# Mutating a minibinder against a fungal peptidase domain

Our target was the Peptidase A2 domain-containing protein from Rhizopogon vesiculosus.

Target sequence: MASANELSGCSPKRLWDEYEHTLHRAEDGTITAHHSIPLQCIEVTILGRSFTCILDQGAEIIVMHKDIWQSLGIPLRSDHVMTMESANKSKDAMLGVIENLGFDFGGGEIQLQVQVIKKAPFKILLGRPFYAHTSCVTRDTINGDQNITLSDPNTGKEITIATRNWLKVLGPGF

Starting binder: SMFLELLGEANEQGVGPEDAEDLFRRPEAFRKMMEAHRDWQSGRATLEEAAERIVALAEARRRQ

Predicted starting complex, target first:
């Protein structure tokens, strides 16, 4: 990099170095856990369009932001809506359900049930129903890298996907 | 994750996922978002205060 980048600190590589400077300390005799690791994500094709989907095994549902649903132009079942917290007081109120939506992870479509919500900081999030439906096997490594292996329950086909750090997918490139 | 929680609070204050993605792509905005996150994690700011800084970034972007 040019010396101007050294003075400014604006290069994308420098920004990532500042963000990720806390690494393992093998020479100190202790391997120290990361302070935090951002969620992983995968690319999925839905109705011919590509989306980055957040992987979150701690979530009880598969959710889609209403703006994504509107852009897809598909029907919604609103007569079986449940709130995320059971009561009518959830501020993430669901608009309805897409009962059978094809998600292509690279090996053909897998059919999932998707809850459409009014507000979220993300476009699509894959929670527990995704993991259960695909019999997902997750393998994490100490550096924060991850692979998942998915099985389509209707065809028996398996695929293995290297997931990606969600912030690196969205953040500034090099 | 803790960072997603911060974005959730900013979303409650009006920052949608498209706004957040635009901020992520810009190195100076990304740095300020990371600073807000760090200040929240260290106790120098509350979650709501850190989110307000992200909202301000998004509002400044919309004016341009």
């Amino acid at each position: 990099m040019a010396s101007a980048n050294e003075l400014s600190g604006c290069s994308p590589k420098r920004l990532w170095d500042e963000y990720e400077h806390t690494l393992h300390r093998a020479e100190d005799g202790t391997i120290t856990a990361h302070h935090s690791i951002p969620l992983q994500c995968i690319e999925v094709t839905i109705l011919g369009r590509s989306f980055t989907c957040i992987l979150d095994q701690g979530a009880e549902i598969i959710v889609m932001h209403k703006d994504i649903w509107q852009s897809l132009g598909i029907p919604l079942r609103s007569d079986h809506v449940m709130t995320m917290e059971s009561a009518n007081k959830s501020k993430d109120a669901m608009l309805g359900v897409i009962e059978n939506l094809g998600f292509d992870f690279g090996g053909g479509e897998i059919q999932l049930q998707v809850q459409v919500i009014k507000k979220a900081p993300f476009k699509i999030l894959l929670g527990r129903p995704f993991y259960a439906h695909t019999s997902c096997v997750t393998r994490d490594t100490i550096n924060g890298d991850q692979n998942i292996t998915l099985s389509d329950p209707n065809t028996g086909k398996e695929i293995t996907i290297a997931t990606r750090n969600w912030l690196k997918v969205l953040g500034p490139g090099f | 994750s803790m960072f997603l929680e911060l974005l959730g609070e900013a979303n409650e204050q009006g920052v949608g996922p498209e706004d957040a993605e635009d901020l992520f792509r810009r190195p100076e905005a990304f740095r300020k978002m990371m600073e807000a996150h760090r200040d929240w994690q260290s106790g120098r700011a509350t979650l709501e205060e850190a989110a307000e800084r992200i909202v301000a970034l998004a509002e400044a972007r919309r004016r341009q």

Every structure and binding outcome here was computed, not measured.

## Design 1: N11E/P17W

Let's begin with the binder's Asn11, which hydrogen-bonded to the target's Ala120 backbone, and its Pro17, which lay against the target's His65, Phe122 and Lys123. The predicted effect on binding was neutral. Glu11 traded that hydrogen bond for a salt bridge to target Lys119, while Trp17 added target Pro121 and hydrogen-bonded to Asp67. Gains and losses perhaps cancelled, and the starting binder remained the incumbent, our best so far.

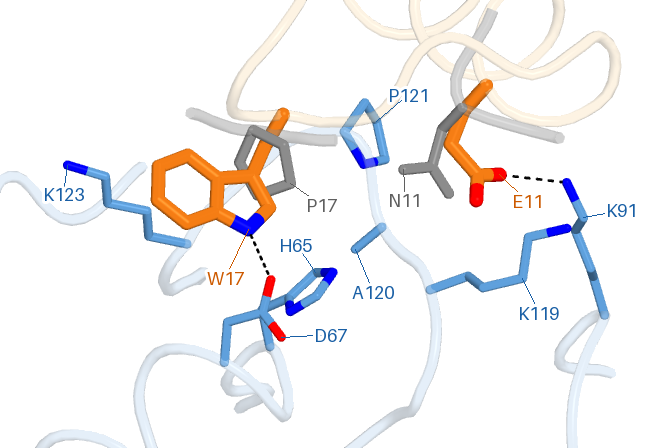
N11E/P17W near target Lys119, Ala120, His65 and Asp67, with old side chains gray, new ones orange and target residues blue. Each close-up shows one of several predicted models, with close polar atoms joined by dashes; some don't hold up in repeat predictions, and the text doesn't count them.

## Design 2: L7F/F24Y/R31Q

Leu7 touched target Trp166, Phe24 covered Leu167, Leu170 and Gly171, and Arg31 met Leu15. So mutated, the binder was expected to bind less strongly. No reliable pose emerged, so crowding from the larger side chains is only a guess.

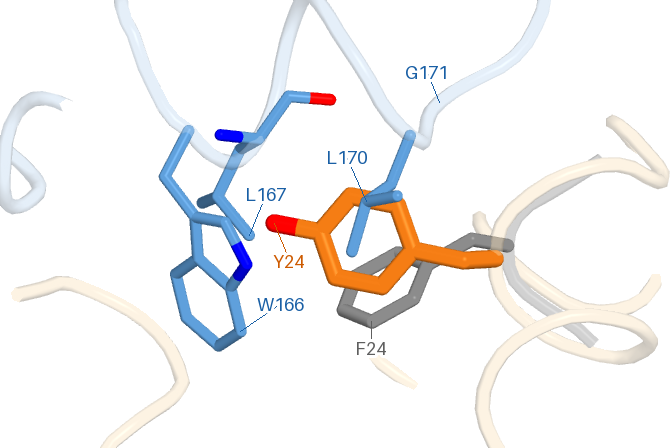
F24Y overlaid on the earlier pose, near target Leu167 and Leu170.

## Design 3: L4I/R25M/Q41L

Leu4 rested on target Pro121 and Trp166, Arg25 grazed Leu170 and Pro172, and Gln41 had no lasting partner. Predicted affinity went down, and the binder's placement became uncertain. Isoleucine branches near the backbone and may have fitted less well than leucine.

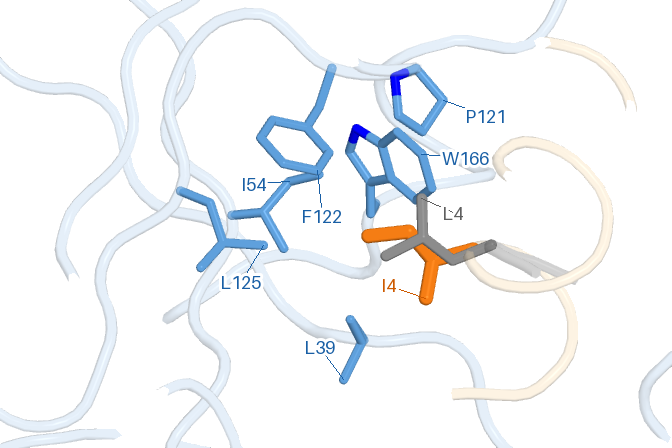
L4I near target Pro121 and Trp166.

## Design 4: S1M/E12D/F30L

Ser1 brushed target Leu39, Glu12 sat near the like-charged Asp92, and Phe30 lay against Trp16 and Pro172. Against the incumbent, this design lost on predicted affinity. Without a dependable structure, we had no contacts to explain why.

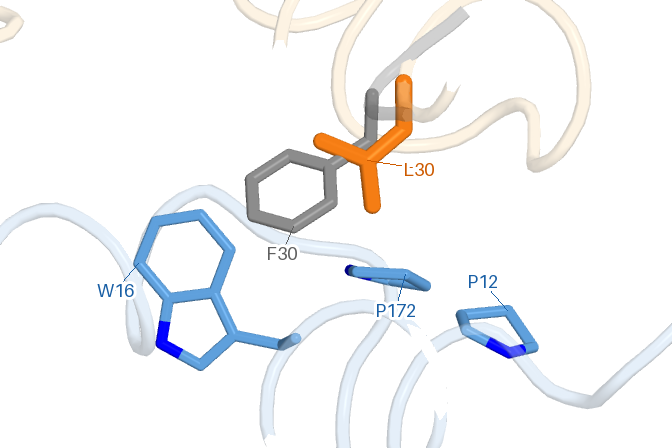
F30L near target Trp16 and Pro172.

## Design 5: L7M/N11I/P17T

Here Leu7 leaned on target Trp166, Asn11 bonded to Ala120, and Pro17 met His65, Phe122 and Lys123. Given these mutations, the model expected diminished binding and settled on no pose. Isoleucine's side chain cannot hydrogen-bond, which may have contributed.

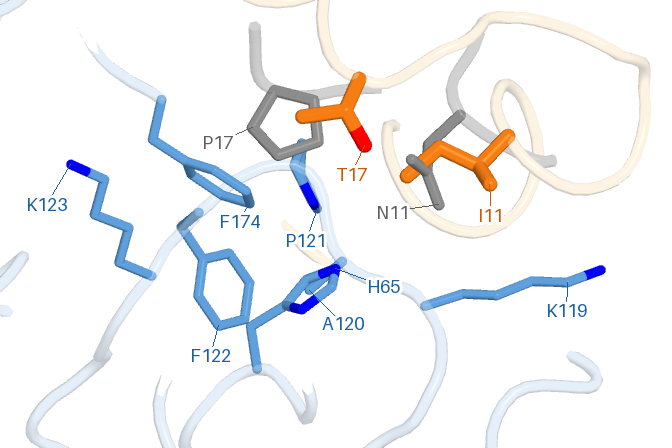
N11I/P17T near target His65, Ala120 and Phe122.

## Design 6: L4H/G8S

Leu4 contacted target Pro121 and Trp166, while Gly8 hardly reached Pro121. The computed effect on binding was negative, with no trustworthy pose. Both newcomers were polar, plausibly a poor match for this greasy surface.

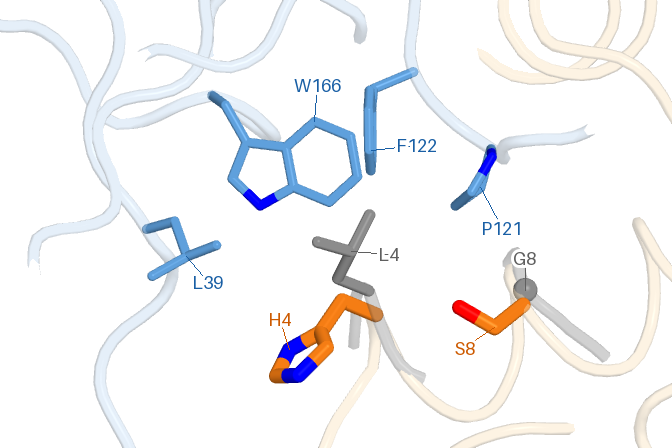
L4H/G8S near target Pro121, Phe122 and Trp166.

## Design 7: N11D/E21I/F30L

Asn11 bonded to the target's Ala120 backbone, Glu21 paired with Lys123 and touched Leu170, and Phe30 met Trp16 and Pro172. With these mutations, the binder was predicted to hold less tightly. Its position was unresolved, but chemistry offers suspects: aspartate lacks asparagine's hydrogen-bond donor, and isoleucine cannot make a salt bridge.

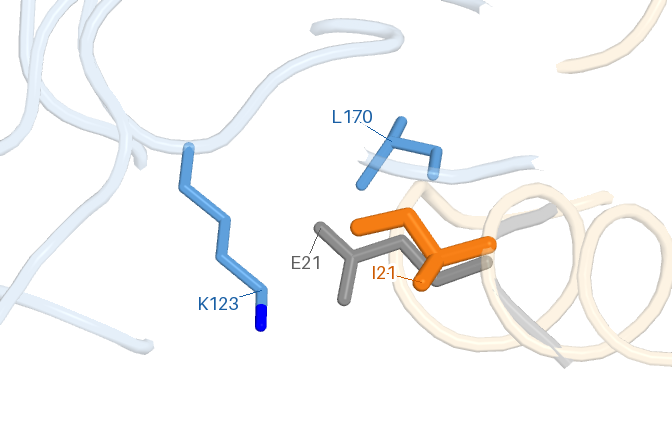
E21I overlaid on the earlier pose, near target Lys123 and Leu170.

## Design 8: G8A/N11D/M34V

Gly8 skimmed target Pro121, Asn11 bonded to Ala120, and Met34 rested on Tyr19. Predicted affinity fell, and no convincing complex formed. Notice that Asp11 had appeared again, though never alone.

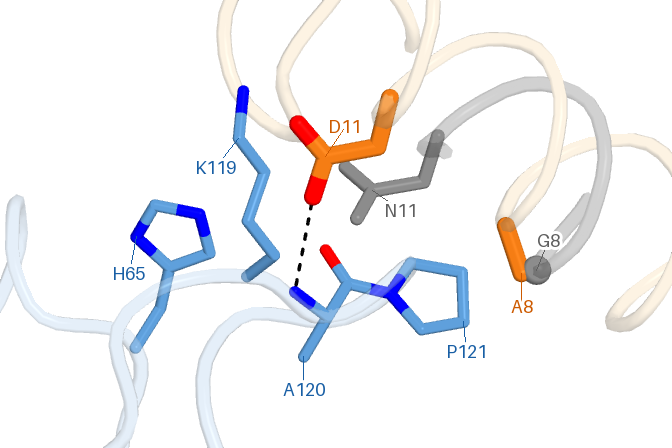
G8A/N11D near target Ala120 and Pro121.

## Design 9: P27W/Q41G

Pro27 lightly touched target Cys10, Leu15 and Pro172, and Gln41 held nothing steadily. The incumbent won on predicted affinity. With the pose uncertain, we can only suspect tryptophan's bulk, or glycine loosening the third helix.

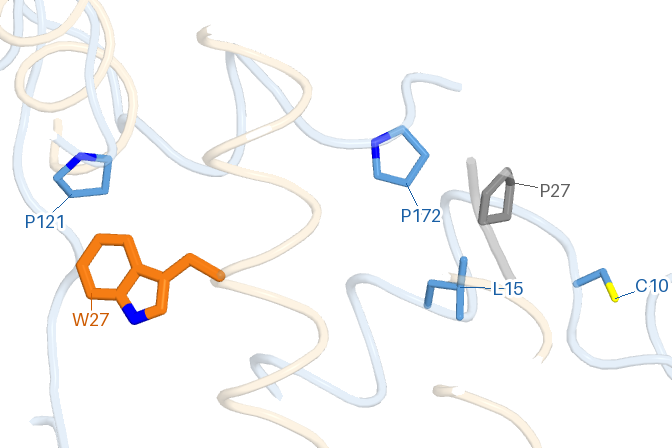
P27W overlaid on the earlier pose, near target Leu15 and Pro172.

## Design 10: L7E/M34I

Leu7 and Met34 each lay against a target aromatic, Trp166 and Tyr19 respectively. The model expected weaker binding and could not place the binder reliably. Putting a charge against tryptophan's nonpolar ring was probably costly.

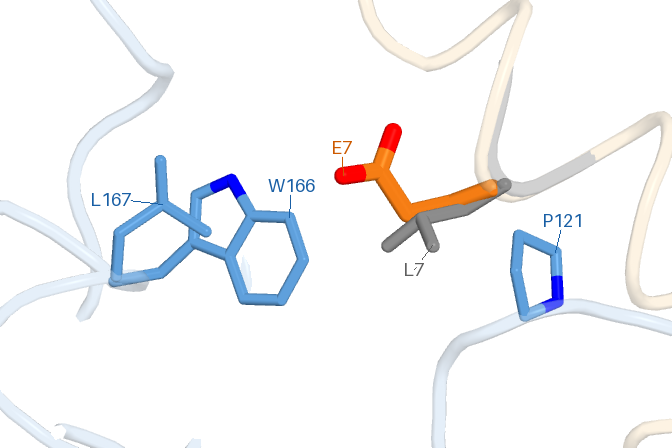
L7E near target Pro121, Trp166 and Leu167.

## Design 11: P17Y/H37Q/R38S

Pro17 sat against target His65, Phe122 and Lys123, while His37 and Arg38 lacked steady partners. The predicted effect on binding was positive, making this the new incumbent. Tyr17 kept proline's contacts and added target Pro121, and the binder's Leu4 moved from Pro121 to Phe122. Gln37 and Ser38 made no lasting contact, so the broad ring was the likeliest contributor, though it was not tested alone.

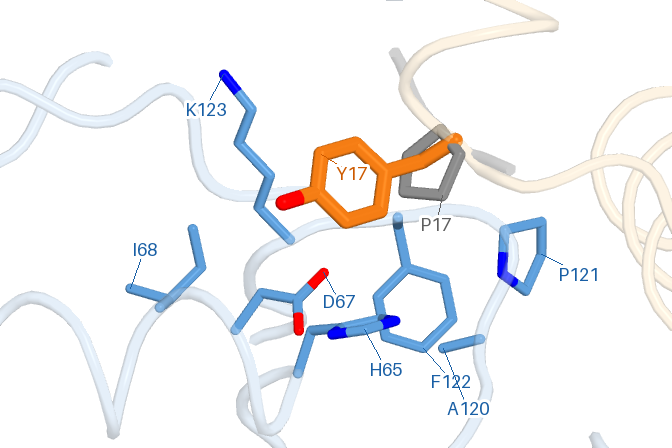
P17Y near target His65, Asp67, Pro121 and Phe122.

## Design 12: G8S/Y17F/F24Y

Gly8 grazed target Pro121, Tyr17 spanned His65 and Pro121 through Lys123, and Phe24 covered Leu167 and Leu170. Mutated this way, the binder was expected to bind far less strongly, with no credible pose. Tyr17's hydroxyl may have mattered, but G8S and F24Y had each appeared in earlier losing designs.

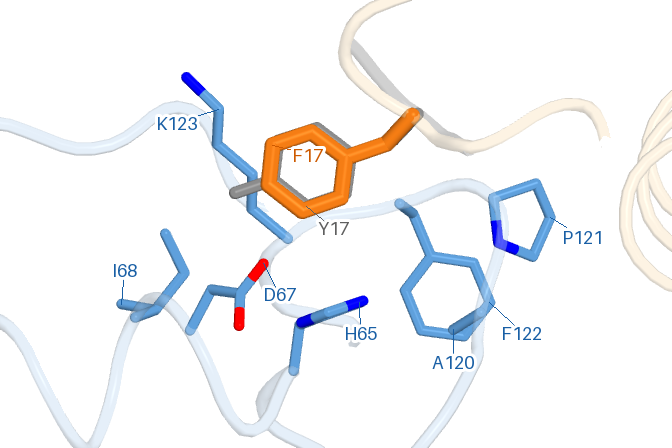
Y17F near target His65, Asp67 and Phe122.

## Design 13: E12K/E21I/F30L

Glu12 brushed target Lys119, Glu21 formed a salt bridge with Lys123, and Phe30 met Gly171 and Pro172. Predicted affinity dropped sharply, leaving the pose undetermined. Removing two acids and adding a lysine probably suited those target lysines poorly.

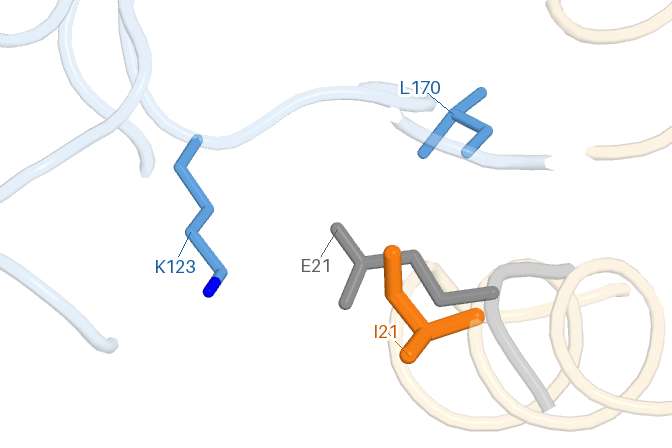
E21I overlaid on the earlier pose, near target Lys123 and Leu170.

## Design 14: F3N/L4E/N11Q

Phe3 touched target Trp166 and Leu167, Leu4 nestled among Leu39, Phe122 and Trp166, and Asn11 hydrogen-bonded with Lys119 and Ala120. Against the incumbent, this design lost heavily on predicted affinity. No firm pose remained, plausibly because the first helix had given up much of its hydrophobic face.

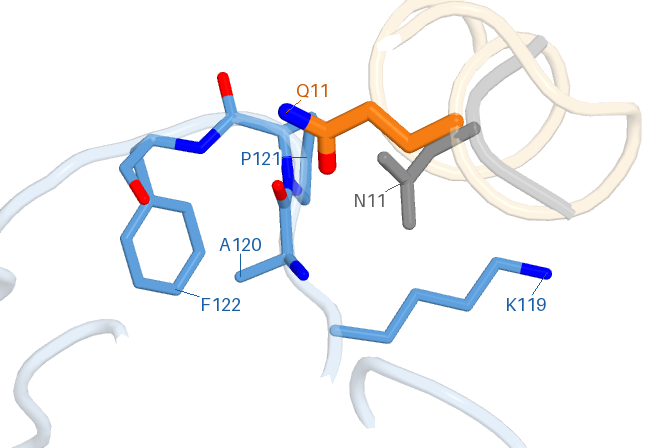
N11Q overlaid on the earlier pose, near target Lys119 and Ala120.

## Design 15: S1I/E12A/F24W

Ser1 rested on target Leu39, Glu12 skimmed Lys119, and Phe24 lay over Leu167 and Leu170. Given these mutations, the model expected greatly diminished binding and offered no reliable placement. Tryptophan may simply have been too big here.

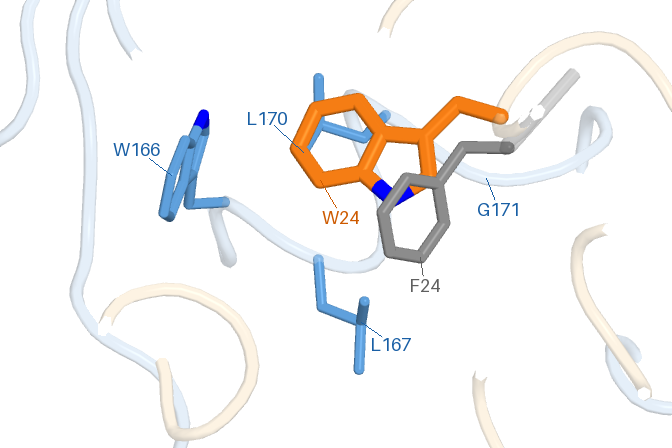
F24W overlaid on the earlier pose, near target Leu167 and Leu170.

## Design 16: N11Y/F24I/R31Y

Asn11 fitted against target Lys119, Ala120 and Pro121, Phe24 met Leu167 and Leu170, and Arg31 no longer had a steady partner. The computed effect on binding was strongly negative, and the pose unclear. Tyrosine perhaps could not reproduce asparagine's close-range hydrogen bonding.

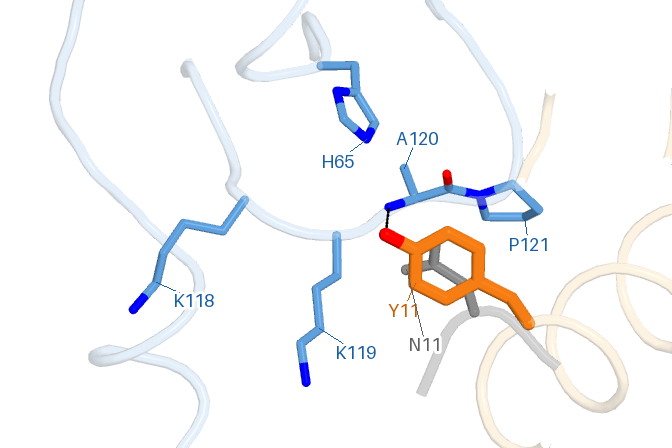
N11Y near target Lys119, Ala120 and Pro121.

## Design 17: G8F/A20L/F24A

Gly8 scarcely reached target Pro121, Ala20 had no consistent contact, and Phe24 covered Leu167 and Leu170. With these mutations, the binder was predicted to bind more strongly, and it became the incumbent. Phe8 now lay against target Pro121 and Phe122, Leu20 joined it on Pro121, and Ala24 kept Leu170. Phenylalanine probably filled space that serine and alanine could not, while shrinking position 24 may have made room. We cannot separate their contributions.

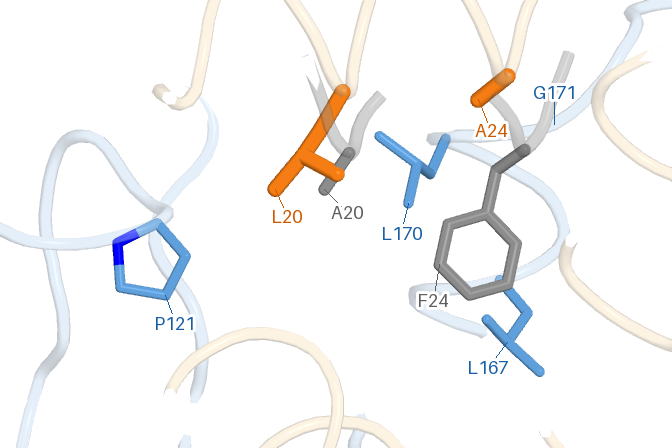
A20L/F24A near target Pro121, Leu167 and Leu170.

## Design 18: S1N/F30S

Ser1 touched target Leu39, and Phe30 leaned on Gly171 and Pro172. Predicted affinity rose sharply, giving us a new incumbent. The pose shifted: Ser30 met target Leu167 and Lys168 and hydrogen-bonded to the Lys168 backbone, while Asn1 only brushed Leu39 and Asp56. Elsewhere, the binder's Phe3 gained Leu39, Leu4 exchanged Trp166 for Asp56, and Asn11 lost its bond to Ala120. A small polar residue at 30 plausibly allowed a backbone approach that phenylalanine and leucine could not, although Asn1 may have shared the credit.

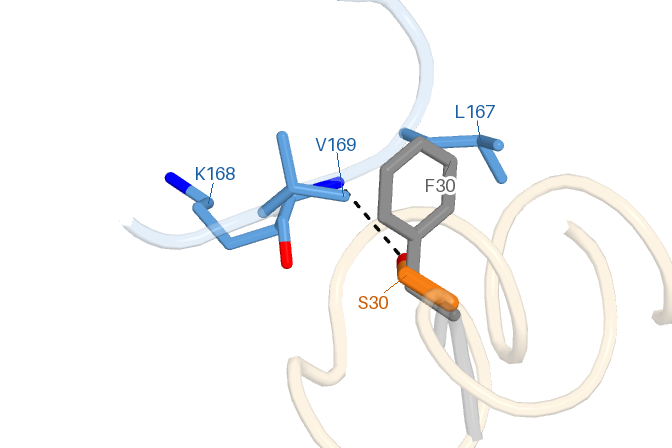
F30S near target Leu167, Lys168 and Val169, with the old binder overlaid on the new pose.

## Design 19: F3Y/L20R/R26E

Phe3 sat among target Leu39, Trp166 and Leu167, Leu20 rested on Pro121, and Arg26 grazed Lys168. Against the incumbent, this design lost by a wide margin on predicted affinity and had no dependable pose. A hydroxyl and a charge at hydrophobic contacts were likely liabilities.

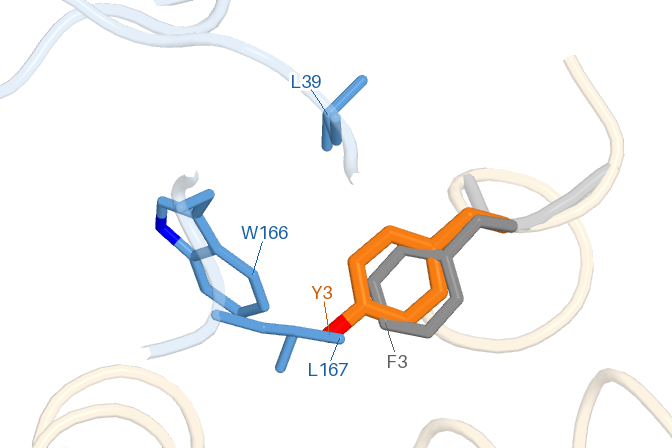
F3Y overlaid on the earlier pose, near target Leu39, Trp166 and Leu167.

## What this target wants

Design 18 was the best overall, carrying S1N/G8F/P17Y/A20L/F24A/F30S/H37Q/R38S. Its predicted binding far exceeded that of the starting binder, and its interface was modelled with confidence.

Final binder: NMFLELLFEANEQGVGYEDLEDLARRPEASRKMMEAQSDWQSGRATLEEAAERIVALAEARRRQ

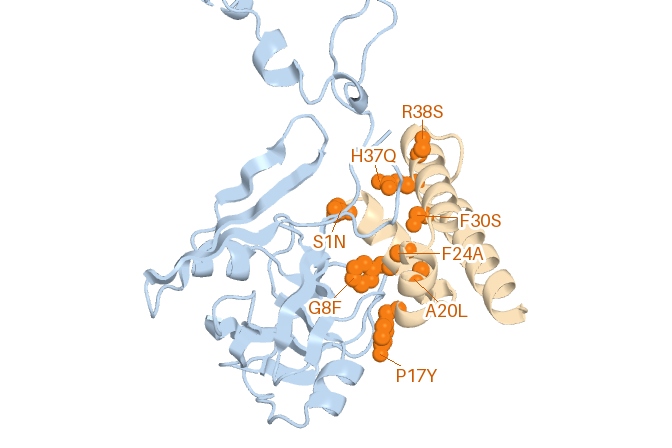
The final complex, target pale blue and binder pale orange, with mutated side chains as orange spheres.

So what did the predictions favor? First came a hydrophobic face: the binder's Phe3, Leu4, Leu7, Phe8 and Leu20 over target Leu39, Pro121, Phe122, Trp166 and Leu167. Beside it, the binder's Tyr17 covered target His65 and ultimately hydrogen-bonded to Asp67, Asn11 held Lys119 through a backbone hydrogen bond, and Glu21 paired with Lys123. Finally, they favored small residues at binder positions 24 and 30, where Ala24's backbone and Ser30 bonded to the target's Lys168 backbone, with the binder's Met33 and Met34 against target Leu167.

The predictions argued against polar or charged residues on that hydrophobic face, bulk at 24 or 30, losing the acid at 21, and most replacements for Asn11. Since mutations always came in groups, each of these preferences remains an inference.